# A minibinder for a Solirubrobacter MarR regulator

The target was a DNA-binding MarR family transcriptional regulator from Solirubrobacter.

Target sequence: MLPRGAFARPALLLVKLGNDIAARAEDPLAEIGLSGRQYMVLAVLSADTPPSQQELAGLCGLLPAQVVLAVDELERRGLVARQRSEADRRRSVVTLTDDGAEVLARADTLGERLVADLEPEVRQAAVAALGDG

Starting binder: MKEKAVTFMLIFAIAMGGRYAVKNFARIMKKKGQILDDITKKLLHAFGEFLSDDDQKEFNKAVDKNDFDTMIKTL

Folding the sequences together gives this model.
């Protein structure tokens, strides 16, 4: 919902910026072996509490089938692991491995560079949100 | 975690899943003990425009204070 008519434009610029950055990140992420969906899975798993695969779909904002495909590939590459919780054997959880954490750190570094390269666009979106301009 | 990496994660979250992904961004920031820089806070204020007037006010105050629990509640 966009409650402020003309002031809704900063939110729309933010969405456009997000789409632009996601598109620009595709090739650099692929160079480190990640799709955007895989990046989001790794980012969510960087929190300390391991989610179940079902919880992970909700946390990533992805369809369950998309999460299954992303987790399968990440596990095949040794970047995540599936295991049963020792505290609750009815739960299967997904954890970030040391290799996965290293790949995520590389993704963070490329993200820093992409934001720096697009700083005028990021600044434009932030200024529009101030309500002065 | 460095400020521009935080900004990247936020912008990417908005692109991939909107409200749910921003909620999860806040969870990650909470777990990492992150403090948001001014640019990231302004971008979150822009995102707050999608919320109801009452939720937006609460969300914006939470963003300014790095109160991730309240951010998560309003999202």
């Amino acid at each position: 919902m966009l409650p402020r008519g003309a002031f809704a434009r900063p939110a729309l610029l933010l969405v456009k910026l997000g789409n632009d950055i996601a598109a620009r990140a595709e090739d650099p992420l692929a160079e480190i072996g990640l799709s955007g969906r895989q990046y989001m899975v790794l980012a969510v798993l960087s929190a300390d509490t391991p989610p179940s695969q079902q919880e992970l779909a909700g946390l990533c904002g992805l369809l369950p089938a998309q999460v299954v495909l992303a987790v399968d590939e990440l596990e095949r590459r040794g970047l995540v692991a599936r295991q049963r919780s020792e505290a609750d054997r009815r739960r299967s959880v997904v954890t970030l491995t040391d290799d996965g954490a290293e790949v995520l750190a590389r993704a963070d570094t490329l993200g820093e560079r992409l934001v720096a390269d697009l700083e005028p666009e990021v600044r434009q979106a932030a200024v529009a949100a101030l309500g002065d301009g | 975690m460095k400020e521009k990496a935080v900004t990247f994660m936020l912008i990417f979250a908005i692109a991939m899943g909107g409200r749910y992904a921003v909620k999860n961004f806040a969870r990650i920031m909470k777990k990492k003990g992150q403090i948001l820089d001014d640019i990231t806070k302004k971008l979150l204020h822009a995102f707050g425009e999608f919320l109801s007037d009452d939720d937006q006010k609460e969300f914006n105050k939470a963003v300014d204070k790095n109160d991730f629990d309240t951010m998560i509640k309003t999202l």

All structures and binding effects described here were computed rather than measured.

## Helix 1 and its surroundings

With A15M/Y20W in place, the target was predicted to be engaged less well than by the starting parent sequence. Binder A15 had rested against target G18, while binder Y20 only grazed target G58, L59 and G61. The variant could not be placed reliably. Alanine against glycine lets helices approach closely, so methionine may have been too bulky, although the tryptophan could also have contributed.

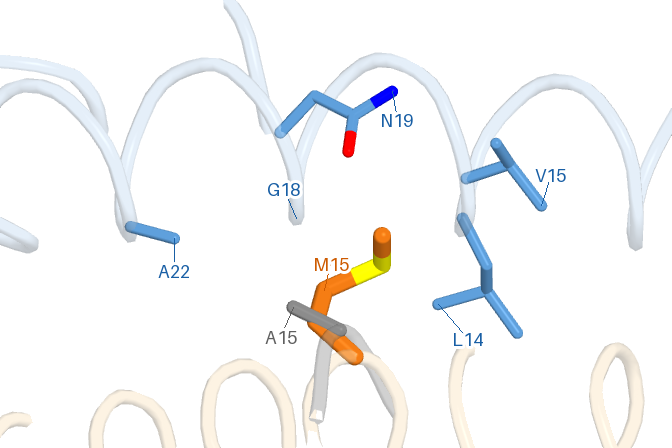
A15M near target V15, G18 and A22, with the old side chain gray, the new one orange and target residues blue. In every panel, a dashed line is a polar contact in that particular model; the description keeps to bonds found in a majority of the models.

Against the same parent sequence, A5W was predicted to make a poorer binder. The alanine had sat against target D108 and E112, and no dependable pose emerged with tryptophan. An indole may simply have been too large for this acidic stretch of helix.

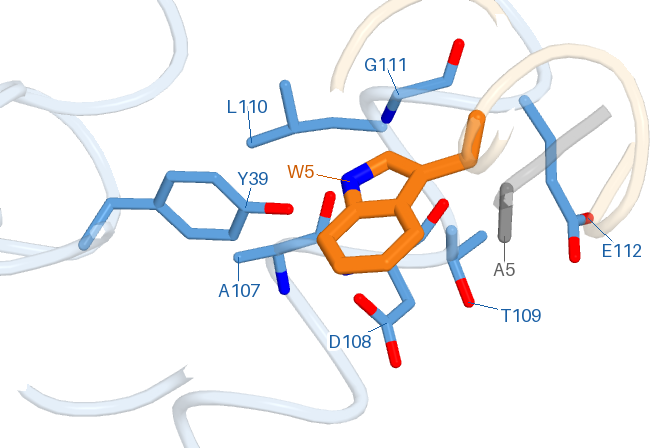
A5W laid onto the parent's pose, near target Y39, D108, G111 and E112.

With A5H/D53I, the computed affinity stayed about where it was. Histidine kept the contacts with target D108 and E112 and added a hydrogen bond to D108, while binder position 53 had no lasting contact in either form. Elsewhere, binder E49 gained a salt bridge to target R9 and binder F8 lost target A25. The new polar contacts brought no evident net benefit, and the parent sequence was retained.

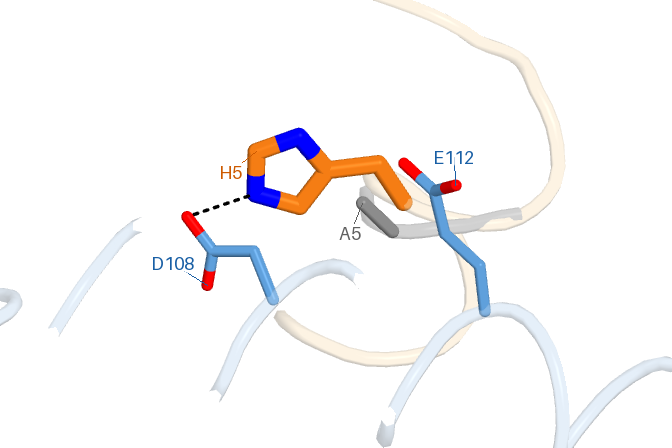
A5H beside target D108 and E112.

Introducing K4Q/F8M gave looser modelled binding. Binder K4 had lain along target E112, V115 and A116, and binder F8 had occupied a largely hydrophobic pocket of target I21, A25, Y39, G111 and V115. The new contacts were uncertain. Losing either the aromatic ring or the positive charge near the glutamate could have been responsible.

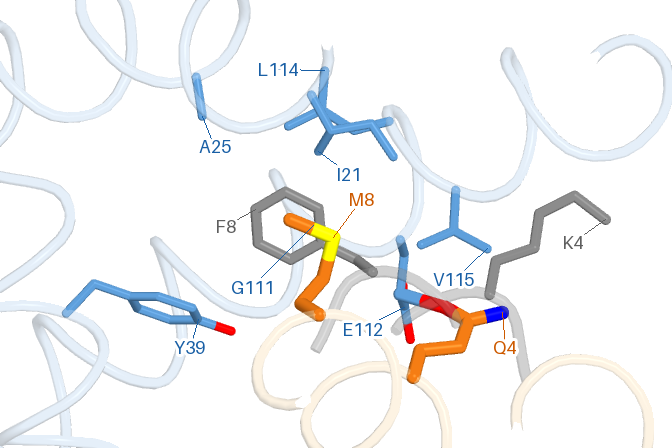
K4Q/F8M with target I21, A25, Y39, E112 and V115.

Given F8G/N24V, binding was expected to be diminished. Glycine removed the side chain from that same pocket, and valine could not reproduce the hydrogen bond from binder N24 to the backbone of target L59. Glycine also tends to destabilize helices. Without a trustworthy pose, these possible costs could not be separated.

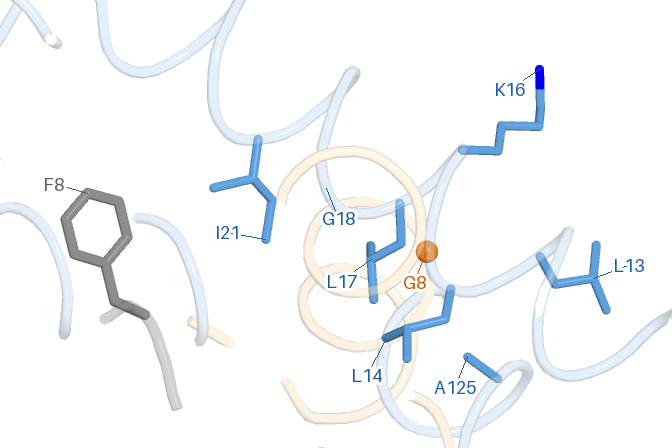
F8G laid onto the parent's pose, with target L14, L17, G18 and I21.

With I14H/E49R, the target was engaged worse in the prediction than by the parent sequence. Binder I14 had touched target L14, and binder E49 target A11. The variant had no well-defined placement, but a polar ring against leucine and a reversed charge on helix 3 were both plausible liabilities.

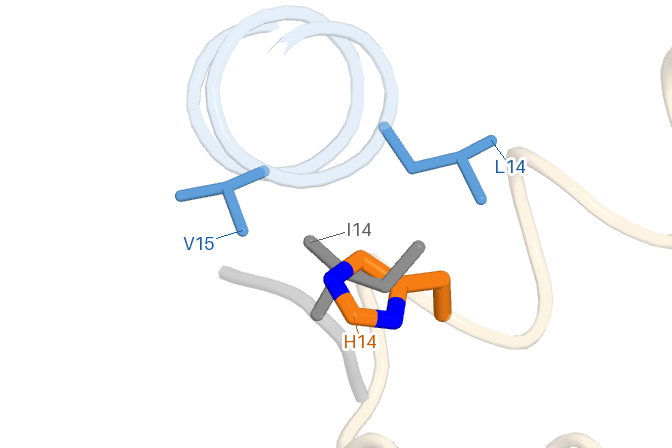
Binder substitution I14H beside target L14 and V15.

F12I alone was predicted to leave a weaker binder than the parent sequence. The phenylalanine had spanned target A22, A25, L29, G36, Y39 and M40. Although the isoleucine's contacts could not be established, this step suggested that hydrophobicity was not enough: the pocket probably needed the reach and flat face of the ring.

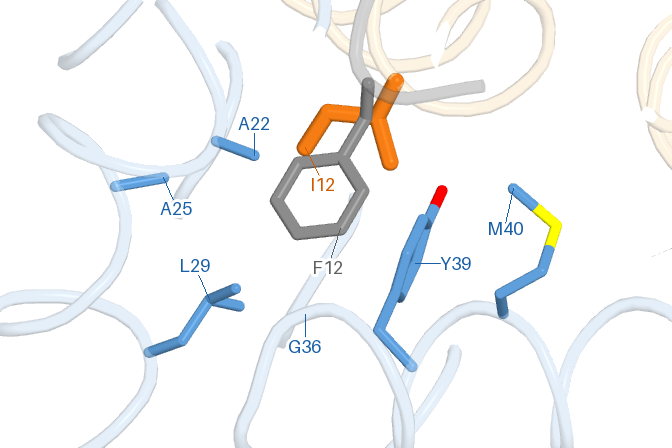
F12I among target A22, A25, L29, G36, Y39 and M40.

With F8S/R27K, the predicted affinity fell. Binder R27 had leaned on target L59, and lysine preserved its charge, whereas serine put a small polar group in place of the ring that had met target I21 and Y39. Serine seemed the likelier cause, though neither a reliable pose nor a single substitution confirmed it. The starting design remained the parent sequence.

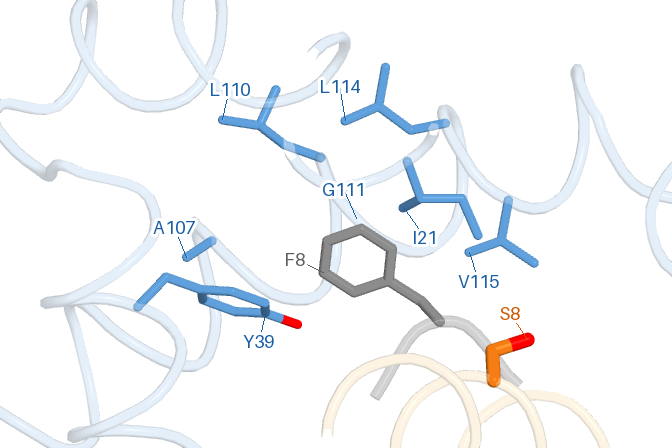
F8S with target I21, Y39, G111 and V115.

## Helix 3 and the target's C-terminal end

Introducing K42N gave tighter modelled binding, and the variant became the parent sequence. Asparagine lay against target A126 and L130, just as lysine had, and binder E49 picked up target P10. A shorter, uncharged side chain may have suited this nonpolar patch, but the nearly unchanged contacts did not really explain the gain.

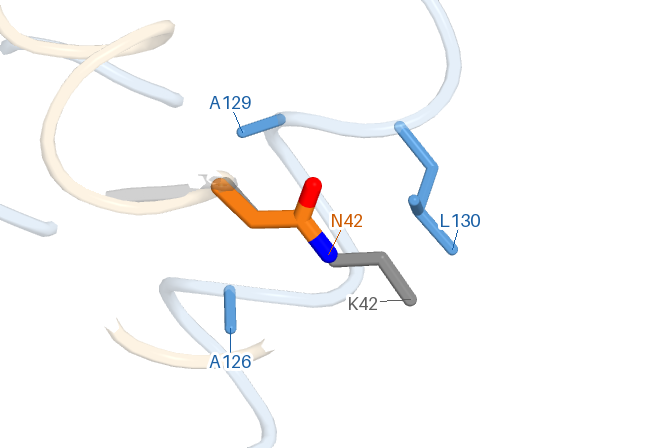
K42N beside target A126, A129 and L130.

## The middle of helix 1

Given A5K/I11W on the new parent sequence, binding was expected to be greatly diminished. Binder A5 had adjoined target D108 and E112, and binder I11 had fitted against target L17 and I21. No credible pose was obtained. Both replacements were larger, and either could have crowded helix 1 away from the target.

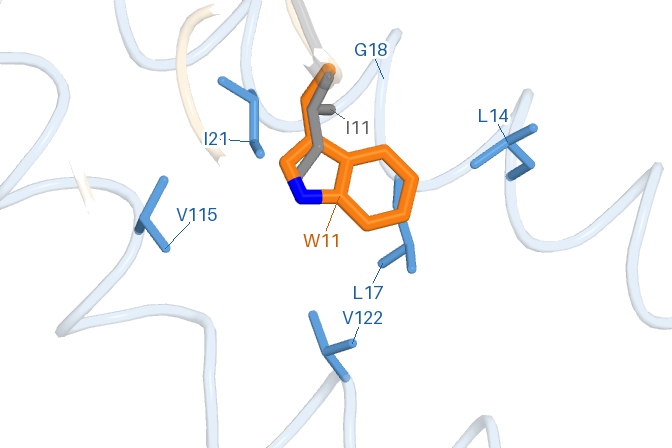
I11W among target L14, L17, G18, I21 and V115.

With I11L/Y20K in place, the target was predicted to be engaged far better, and both substitutions were carried forward. Leucine kept target L17 and I21 and also reached G18, although binder F8 lost target V115. Binder position 20 stayed marginal, with lysine only brushing target L59. Leucine branches farther from the backbone than isoleucine and favors helices, so it may have seated better, but its share could not be separated from the lysine's.

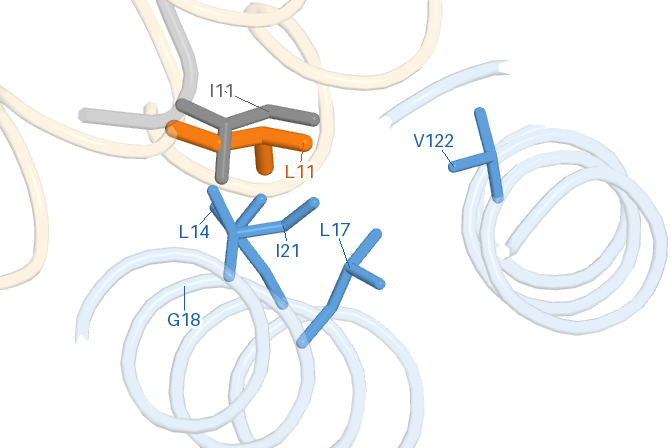
I11L with target L14, L17, G18, I21 and V122.

## Helix 2 and the adjoining face of helix 1

Against that parent sequence, K31E was predicted to leave binding essentially unchanged, and it was not kept. Both side chains touched target A47. Glutamate added a hydrogen bond to the backbone of target D48 but also brought its negative charge near that aspartate, so the effects may have cancelled.

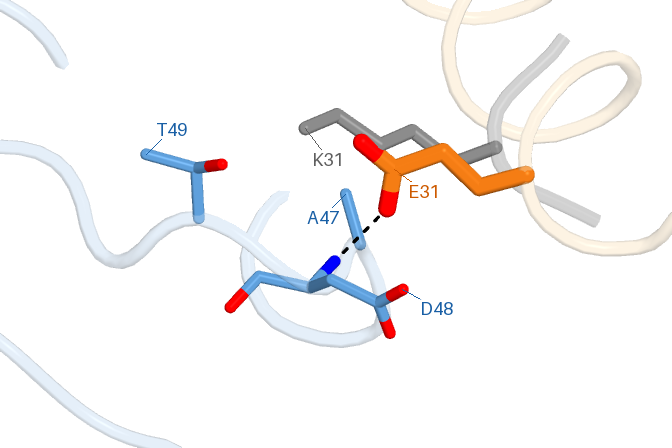
K31E beside target A47, D48 and T49.

With A13F/N24S, the computed affinity rose, and the pair entered the parent sequence. Binder A13 had made no persistent contact, whereas phenylalanine reached target M40, A43 and V44. Binder N24 had only rested against target L59 in this background, and serine hydrogen-bonded to its backbone. Covering more hydrophobic surface was an attractive explanation, though the hydrogen bond could have mattered too.

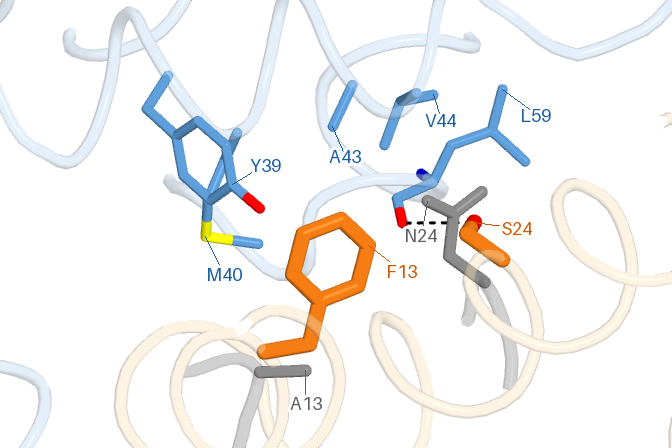
A13F/N24S with target M40, A43, V44 and L59.

Introducing K2N/K31G left modelled binding about level, so the parent sequence stood. Asparagine retained the contact with target E112 and added a hydrogen bond. Glycine gave up the lysine's hydrogen bond to the backbone of target S46 and its packing against A47 and D48, scarcely reaching the latter. Either these peripheral contacts counted for little or the changes offset each other.

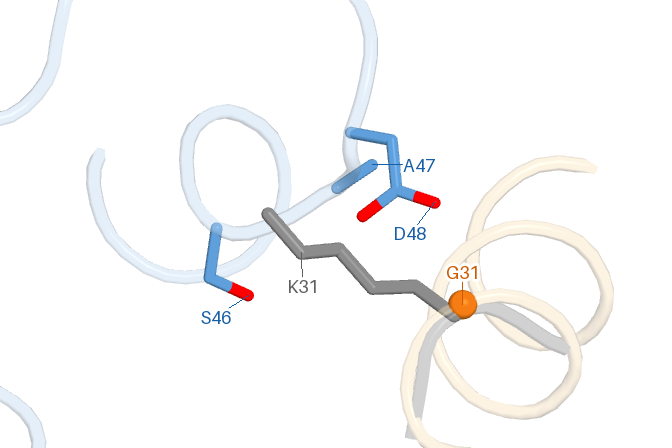
K31G beside target S46, A47 and D48.

Given K4Y/F8L, binding was expected to be sharply reduced. Tyrosine kept target V115 but exchanged E112 and A116 for E119. Leucine held target I21 and G111 and gained L114 and V115, while losing A25 and Y39. Binder A5, T7 and F12 also lost target D108, V115 and M40, respectively. Helix 1 seemed to have settled differently, through either substitution or both.

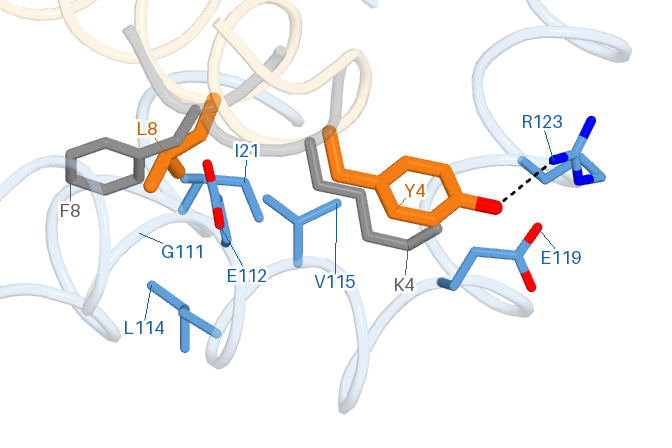
K4Y/F8L with target I21, E112, L114, V115 and E119.

With M9D/I28F in place, the target was predicted to be engaged far worse than by the parent sequence. Binder M9 had only skimmed target Y39, A43 and D108, and aspartate formed a hydrogen bond to Y39. Phenylalanine kept the isoleucine's contact with target A43 and added A47. However, binder A5, F12 and K31 lost target D108, M40 and D48, respectively. Partly burying a carboxylate, or accommodating a larger ring, may have cost more than the new contacts returned.

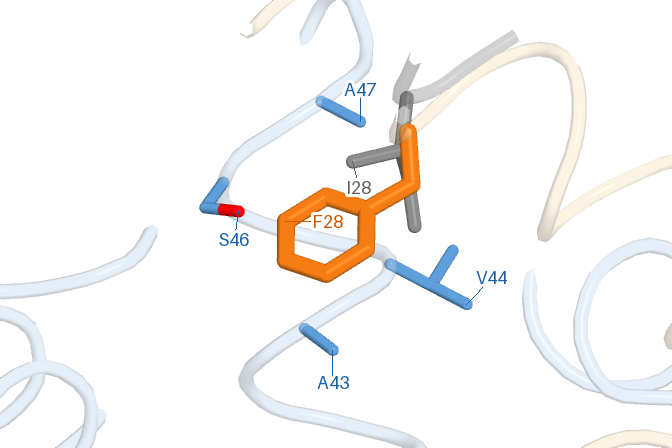
I28F beside target A43, V44, S46 and A47.

## What the target wants from a binder

The best design carried I11L/A13F/Y20K/N24S/K42N. It was predicted to bind far better than the start, with a confidently modelled interface.

Final binder: MKEKAVTFMLLFFIAMGGRKAVKSFARIMKKKGQILDDITKNLLHAFGEFLSDDDQKEFNKAVDKNDFDTMIKTL

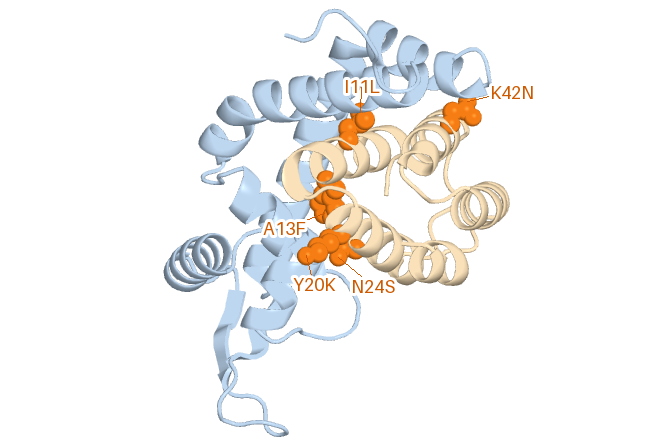
The final complex, with the target pale blue, the binder pale orange and side chains differing from the start as orange spheres.

The predictions favored an interface carried by the hydrophobic face of binder helix 1. The clearest case was binder F12, in the pocket running from target A22 to M40, where isoleucine was an inadequate replacement. Every variant lacking binder F8 also fared worse, although each carried another substitution. Binder L11 against target L17, G18 and I21 was favored together with binder K20. Likewise, binder F13 over target M40, A43 and V44 was favored together with binder S24, a small hydrogen-bonding partner for the backbone of target L59.

On helix 3, the predictions preferred neutral asparagine to lysine at binder position 42, while binder L43, A46, F47 and F50 supplied nonpolar contacts that were never varied. Binder position 31 appeared tolerant, and extra hydrogen bonds at the edges offered no clear advantage.

The predictions argued against shrinking the binder's pocket-filling aromatics and against tryptophan at position 5. Less certainly, because the evidence came from paired substitutions, they discouraged extra bulk at binder positions 11, 15 and 28, a carboxylate at 9 and a polar ring at 14.